Q: The target is a TIGR03086 family protein from Actinomycetes: MRSALAGAVELLDRSLAYTRTALAAVTPDRLDAPTPCADWDLDALLEHMDDALDAFTEAATGSVALVPTTGAPRLASIRDKACALLGWWCEHPPSSVAVGGAALPADLLVGAAALEISVHGWDVHRALGHDEPLPEELARVLLPLARLLVGAEDRPCRFAPPVTPAPSATASEQLLGFLGRS

The starting design is a 64-residue minibinder: SRIRRYADRARGELEQALAEGDEDEAEMIVEVAFVQYFLYSQEAETEDDYEALEEMREMVIANQ

Backbone model:
């Protein structure tokens, strides 16, 4: 797993590139659309994505906001926070950071951010009625991270029960099936 | 709560890994628990949620 995290910043960059295309397609008339996250319409999903970026930024910087909360529209806020976080980790290559009095393994944290961003990027595409699989190279690296980070306690609330993939399933289908998505 | 269930599971898995002398597994459990501590802190609502988070933090610190 640790060797699979080599280049975690590059993994995050690819995750952002994929998700940026989903976000660019969002229009205000679609905010009530259902998403694969049973508890969230698209507006609630975007709010979660925006909040999660604050959490990852706090972890990366030790409580310093990289982008001021200014009342910017939610999509712009997500984009700006994600770009700032990537820029931070590009300039401060991950090693070990202190959070709450303990050292956090930065590579795993960057991988968790990449997983979060990529999977919700897919959710946004799906809410818009698009079939945009995760890039195969990205999904292949994210799958072991998902297996490590997602436990039974996260089901069914965060993730529906896993879906058994078809024998010919792509890496994207395997990852999404593990996360209870289809 | 999901936070309490995770905290209890992670502690049990860590105790088992340590009892078996599996240092690599123990290290992985601690590293994952620290990431989860951070992520779960965003959804904490009840006093037991915060207590479970504190137990996770203490476990991580004690095993670094």
């Amino acid at each position: 797993m640790r060797s699979a995290l080599a280049g975690a910043v590059e993994l995050l960059d690819r995750s952002l590139a994929y998700t940026r295309t989903a976000l660019a397609a969002v229009t205000p008339d679609r905010l009530d659309a259902p998403t694969p996250c049973a508890d969230w319409d698209l507006d609630a999903l975007l709010e979660h994505m925006d909040d999660a970026l604050d959490a990852f930024t706090e972890a990366a910087t030790g409580s310093v906001a990289l982008v001021p909360t200014t009342g910017a529209p939610r999509l712009a806020s997500i984009r700006d926070k994600a770009c700032a976080l990537l820029g931070w980790w590009c300039e401060h290559p991950p090693s070990s950071v202190a959070v709450g009095g303990a050292a956090l393994p930065a590579d795993l944290l960057v991988g968790a951010a990449a997983l979060e961003i990529s999977v919700h990027g897919w959710d946004v595409h799906r809410a818009l009625g698009h079939d945009e699989p995760l890039p195969e190279e990205l999904a292949r690296v994210l799958l072991p991270l998902a297996r490590l980070l997602v436990g039974a306690e996260d089901r069914p609330c965060r993730f529906a029960p896993p879906v058994t993939p078809a024998p010919s399933a792509t890496a994207s289908e395997q990852l999404l099936g593990f996360l209870g998505r289809s | 709560s999901r936070i309490r269930r995770y905290a209890d599971r992670a502690r049990g898995e860590l105790e088992q890994a340590l009892a078996e002398g599996d240092e690599d597994e123990a290290e992985m459990i601690v590293e994952v628990a620290f990431v989860q501590y951070f992520l779960y802190s965003q959804e904490a609502e009840t006093e037991d949620d915060y207590e479970a988070l504190e137990e996770m933090r203490e476990m991580v610190i004690a095993n670094q």

Where does it sit?

A: Every structure and binding effect here is a computer prediction, not a measurement. The binder's second helix lies across a largely hydrophobic patch that includes target Phe56, Val99, Leu104, Leu108 and Leu148. Its first helix meets target Glu153, while its third helix and tail reach the target backbone at Gly100 and Ala103.

Q: What happens with Phe34Leu and Leu39Pro in the binder?

A: The pair is predicted to weaken binding. Originally, Phe34 rests against target Val99 and Ala102 through Leu104, and Leu39 against target Phe56. The mutant cannot be placed reliably. Proline may disrupt the second helix, but the mutations are not separated.

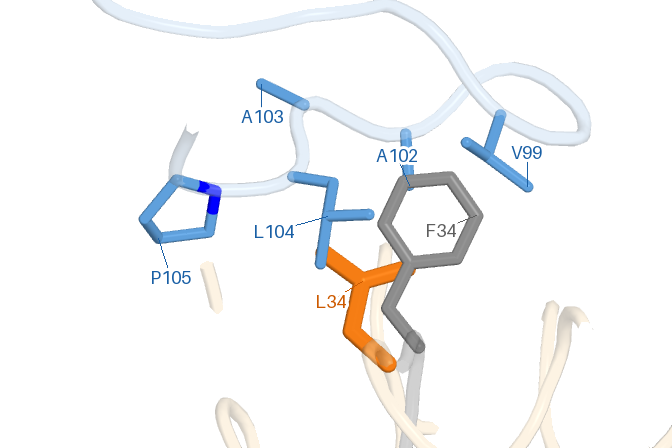
Phe34Leu near target Val99 and Ala102 through Pro105, with the old side chain gray, the new one orange and target residues blue. Each close-up shows one of several predicted models, with close polar atoms joined by dashes; the description keeps to bonds found in a majority of the models.

Q: What about Arg9Glu, Glu31Lys, Phe38Tyr and Gln64Ser?

A: This design is expected to be a weaker binder than the start. The original Arg9 and Glu31 form salt bridges with target Glu153 and Arg2, respectively, Phe38 contacts target Glu58 and Ala59, and Gln64 hydrogen-bonds to target Ala103. The new contacts are uncertain, though Glu9 could repel target Glu153.

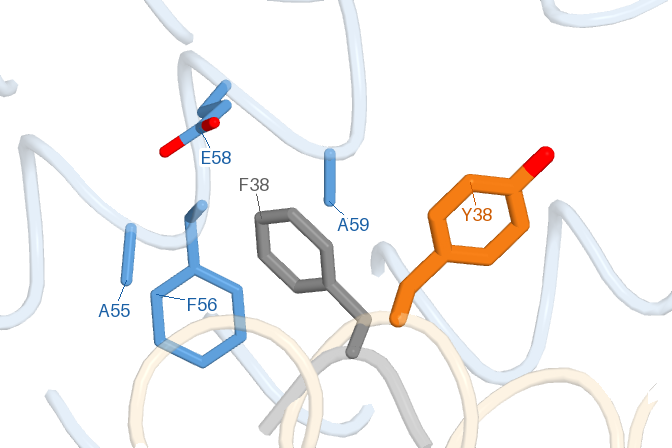
Phe38Tyr beside target Ala55, Phe56, Glu58 and Ala59.

Q: And Arg5Trp with Glu27Asn?

A: They are predicted to be damaging, so the start remains the running best. Binder Arg5 only grazes target Glu153, while Glu27 pairs with target Arg2. Neutral asparagine cannot keep that salt bridge, but without a dependable model of the complex, the cause stays open.

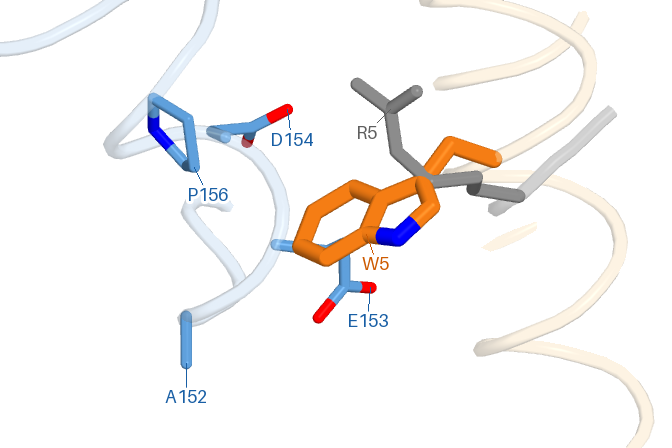
Arg5Trp near target Glu153, Asp154 and Pro156.

Q: What does Phe34His do alone?

A: It is predicted to strengthen binding greatly, and this design becomes the running best. Histidine keeps phenylalanine's neighbours and adds a hydrogen bond to the backbone of target Val99. Binder Val35 gains contact with target Leu104 and Leu149, although binder Glu27 and Glu31 lose their salt bridges to target Arg2. The smaller side chain may let the helix settle more snugly.

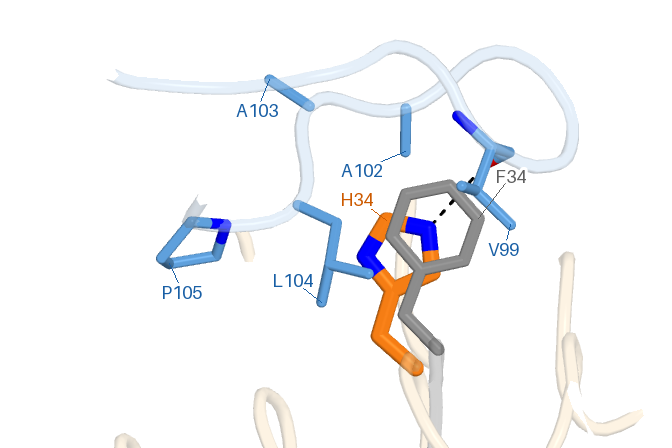
Phe34His against target Val99 and Ala102 through Pro105.

Q: How do Arg2Asp, Arg9Ala, Glu31Arg and Arg57Pro fare on that binder?

A: A much weaker binder is expected, so none is kept. Beforehand, binder Arg2 and Arg9 meet target Glu153, Glu31 touches target Leu108, and Arg57 hydrogen-bonds to target Gly100. No trustworthy placement emerges afterwards. Removing the Arg9 salt bridge and putting proline in the third helix are both plausible costs.

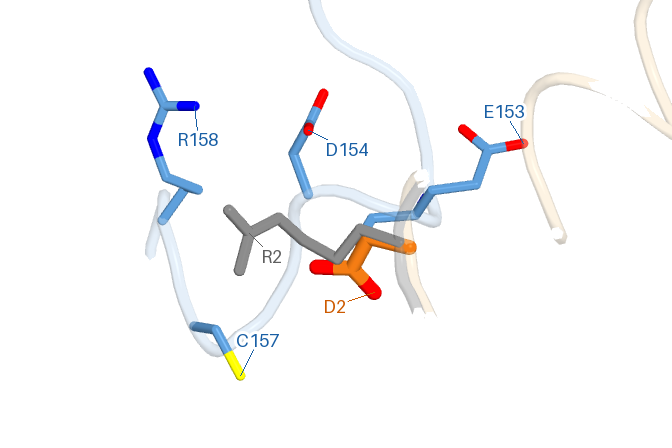
Arg2Asp, overlaid on the earlier design's pose, near target Glu153, Asp154 and Arg158.

Q: What about His34Val with Tyr40Lys?

A: Together they are predicted to be advantageous, and both carry forward. Val34 gives up the backbone hydrogen bond but still contacts target Ala102 and Leu104. Lys40 replaces tyrosine's hydrogen bond to target Asp154 with a salt bridge, which plausibly suits this acidic edge. Binder Ile61 also comes to rest against target Gly101 and Ala102.

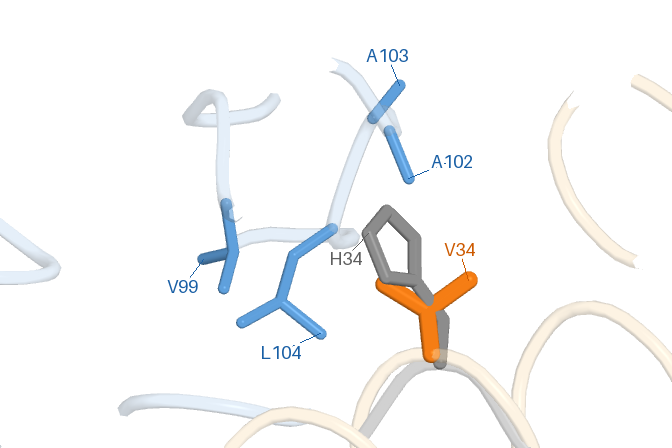
His34Val beside target Val99, Ala102, Ala103 and Leu104.

Q: Suppose the binder takes Arg5Lys, Glu31Trp, Lys40Ala and Glu43Trp?

A: That set is predicted to weaken binding and is dropped. Trp31 reaches target Leu108 as well as Pro105, but Lys5 loosens the contact with target Glu153. Ala40 and Trp43 forfeit salt bridges to target Asp154 and Arg158, respectively. The extra hydrophobic contact may not repay the lost charge pairs.

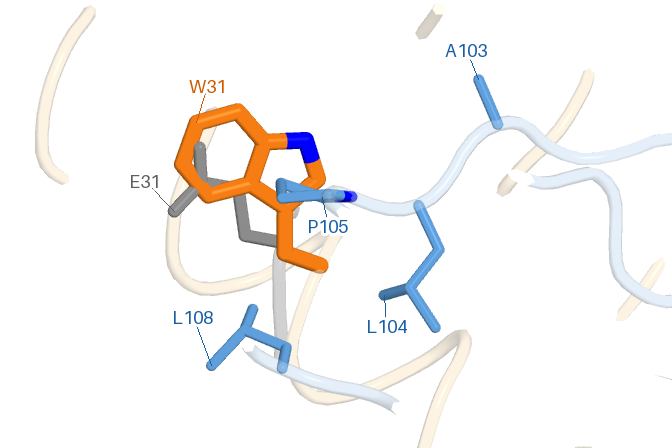
Glu31Trp near target Pro105 and Leu108.

Q: And Met28Glu?

A: The mutation is predicted to be damaging, so Met28 stays. Methionine only brushes target Leu148, whereas glutamate lies against it. Closer contact probably does not help when it puts a charge beside a hydrophobic side chain.

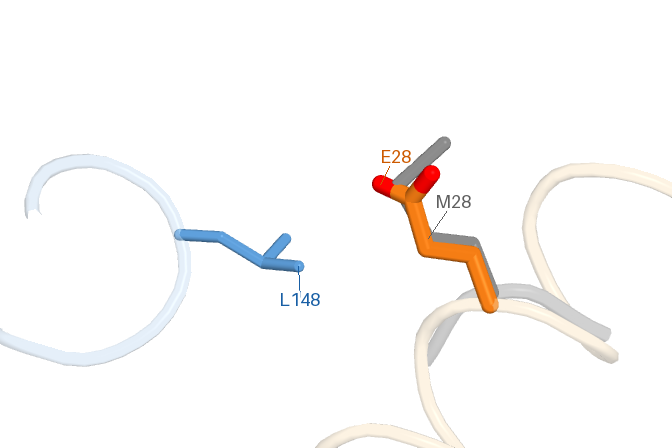
Met28Glu beside target Leu148.

Q: What if Val34His brings the histidine back?

A: It is predicted to be tolerated, with binding about unchanged, and the running best keeps Val34. The hydrogen bond to target Val99 returns, while binder Ile61 loses target Gly101 and Ala102. Since histidine and valine perform alike here, the earlier paired gain probably comes from Lys40.

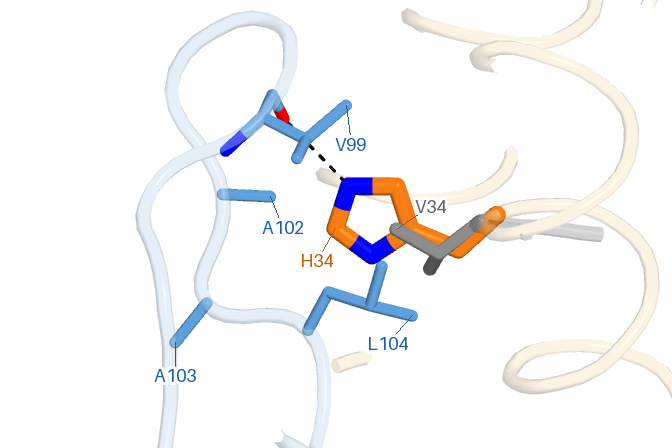
Val34His with target Val99 and Ala102 through Leu104.

Q: How does Gln64Val, at the binder's tail, turn out?

A: It is predicted to weaken binding sharply. Glutamine hydrogen-bonds to the backbone of target Ala103, whereas valine finds no lasting contact. The binder shifts, and its Val34 and Val35 lose target Ala102 and Leu149, respectively. Gln64, which is retained, appears to anchor the tail.

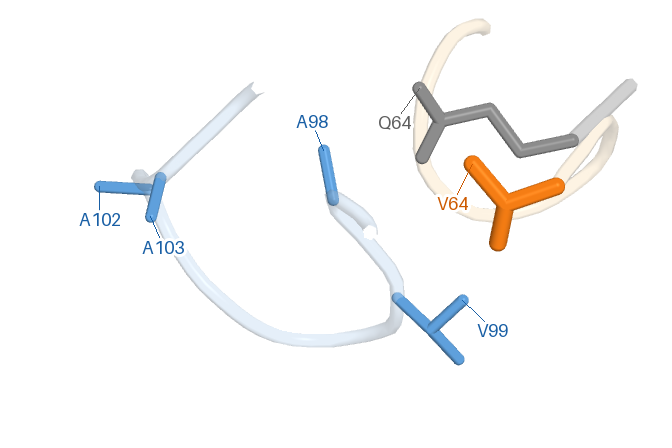
Gln64Val near target Val99, Ala102 and Ala103.

Q: What does Val32Tyr do in the second helix?

A: This design is expected to be a far weaker binder and is set aside. Either residue contacts target Leu148, but with tyrosine, binder Arg5 and Arg9 no longer nestle against target Glu153. The bulky ring may push the first helix out of position.

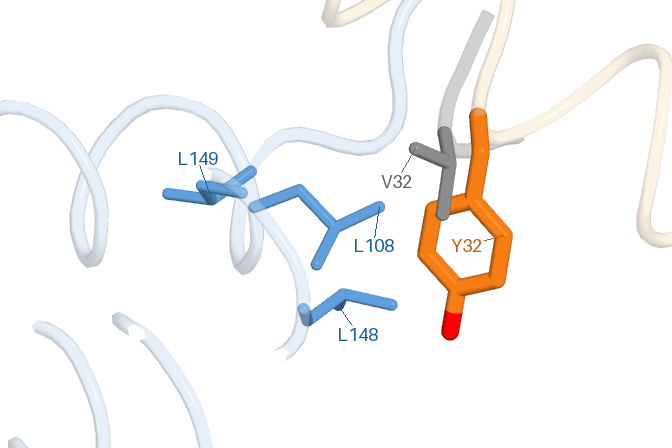
Val32Tyr among target Leu108, Leu148 and Leu149.

Q: And Tyr37Arg, on the same helix?

A: It is predicted to be severely damaging, so Tyr37 remains. Tyrosine leans on target Val99, while the arginine design has no reliable placement. A flexible, charged side chain is presumably a poor substitute for a ring on this nonpolar surface.

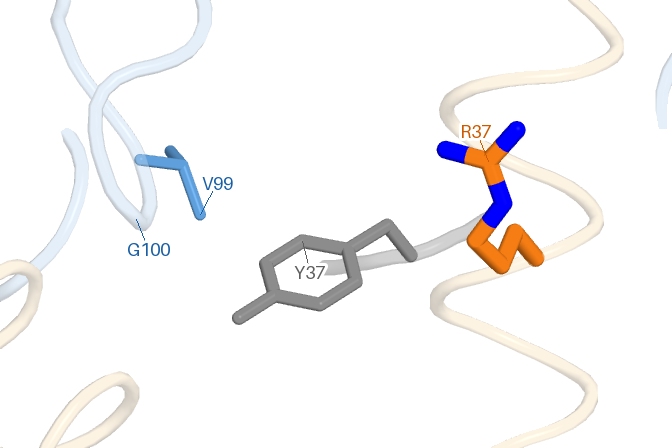
Tyr37Arg, overlaid on the earlier design's pose, near target Val99 and Gly100.

Q: What about Arg5Asn in the first helix?

A: Asparagine is predicted to be tolerated, making no real difference, and the running best stands. Both side chains contact target Glu153, suggesting that binder position 5 does not need a positive charge.

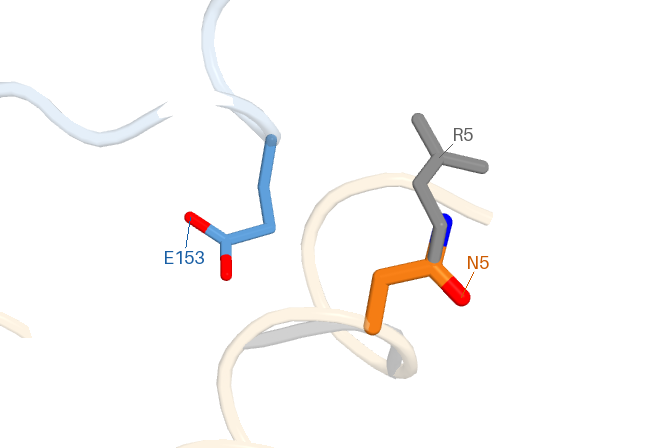
Arg5Asn beside target Glu153.

Q: What comes of Arg11Lys, Glu31Lys, Gln36Asn and Val60Ile?

A: The combination is predicted to strengthen binding and becomes the running best. Binder position 11 still has no stable target contact, 31 stays against target Pro105, and 60 still skims target Ala102. Asn36 loses glutamine's hydrogen bond to the backbone of target Leu149, and Val34 loses target Ala102. These contacts do not explain the gain, and no single mutation can take the credit.

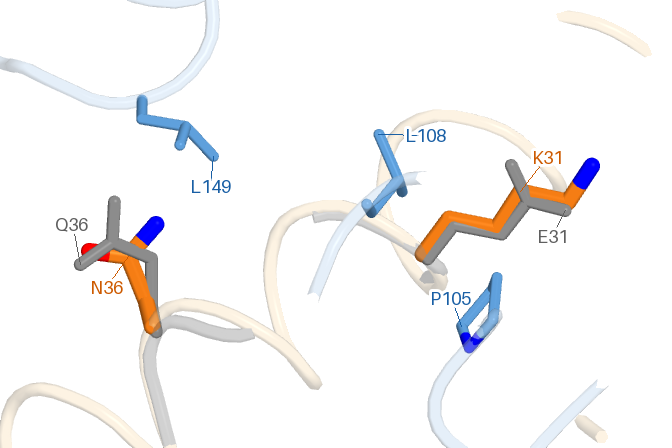
Glu31Lys and Gln36Asn near target Pro105, Leu108 and Leu149.

Q: What does the binder's Arg2Asp do by itself?

A: It is predicted to weaken binding substantially and is not kept. Arginine lies against target Glu153, despite the like charge of target Arg158 nearby. Aspartate hardly reaches either, though binder Arg5 gains a hydrogen bond to the Glu153 backbone. Lost reach, perhaps with repulsion from Glu153, could account for the result.

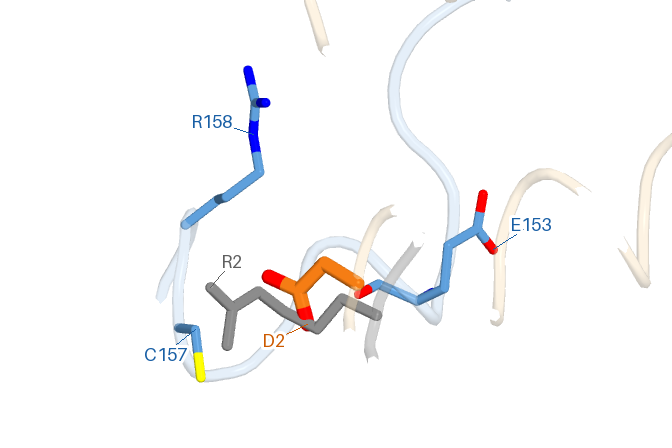
Arg2Asp near target Glu153, Cys157 and Arg158.

Q: And Arg2Val with Val34Trp?

A: The result is expected to be a much weaker binder than the running best. Val2 makes only glancing contacts, and binder Arg5 and Arg9 lose their close fit against target Glu153. Trp34 keeps target Leu104, adds Pro105 and hydrogen-bonds to the Ala103 backbone, but binder Val35 loses Leu104. Either shortening position 2 or crowding position 34 could be responsible.

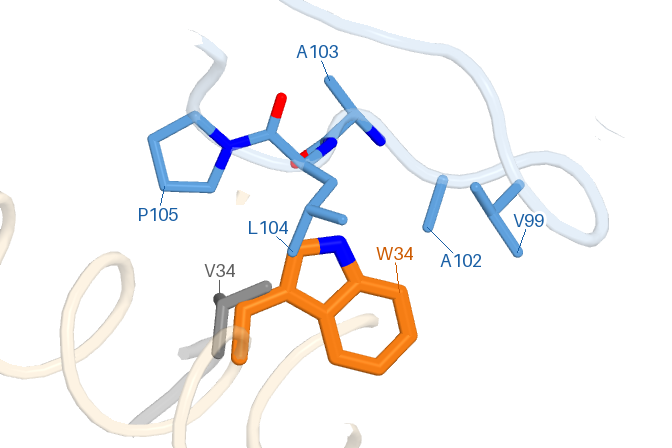
Val34Trp against target Val99 and Ala102 through Pro105.

Q: Which design is best overall?

A: The one carrying Arg11Lys, Glu31Lys, Phe34Val, Gln36Asn, Tyr40Lys and Val60Ile, which is expected to be a far stronger binder than the start. Its sequence is: SRIRRYADRAKGELEQALAEGDEDEAEMIVKVAVVNYFLKSQEAETEDDYEALEEMREMIIANQ

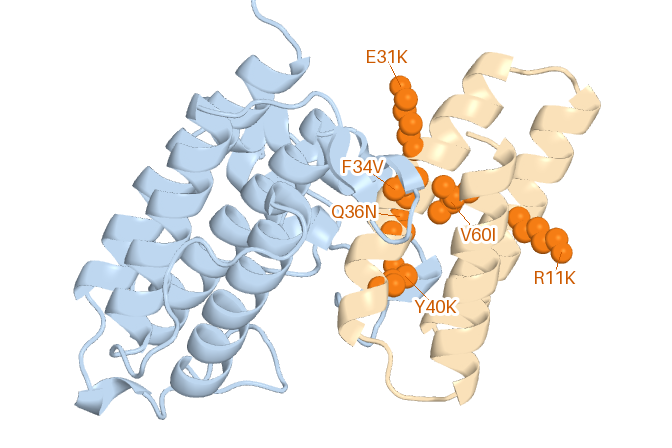
The whole final complex, with the target pale blue, the binder pale orange and side chains that differ from the start as orange spheres.

Q: So what does this target want from a binder?

A: The predictions favor a largely hydrophobic second helix with compact residues at 32, 34 and 35. Val32 meets target Leu148, Val35 meets target Leu104, Leu108 and Leu149, and valine or histidine suits position 34. Rings sit further along, with Tyr37 on target Val99 and Phe38 among target Phe56, Leu104 and Leu109.

Around that core, they favor complementary charges: binder Arg2 and Arg9 at target Glu153, Lys40 at target Asp154, and Glu43 at target Arg158. Binder Arg57 and Gln64 supply hydrogen bonds to the target backbone at Gly100 and Ala103. Support for Arg9, Phe38, Glu43 and Arg57 is less direct, since none is mutated alone.

The predictions disfavor aspartate at binder position 2, glutamate at 28, tyrosine at 32, phenylalanine at 34, arginine at 37 and valine at 64. Helix prolines and tryptophan at 34 also look risky, though they appear only alongside other mutations.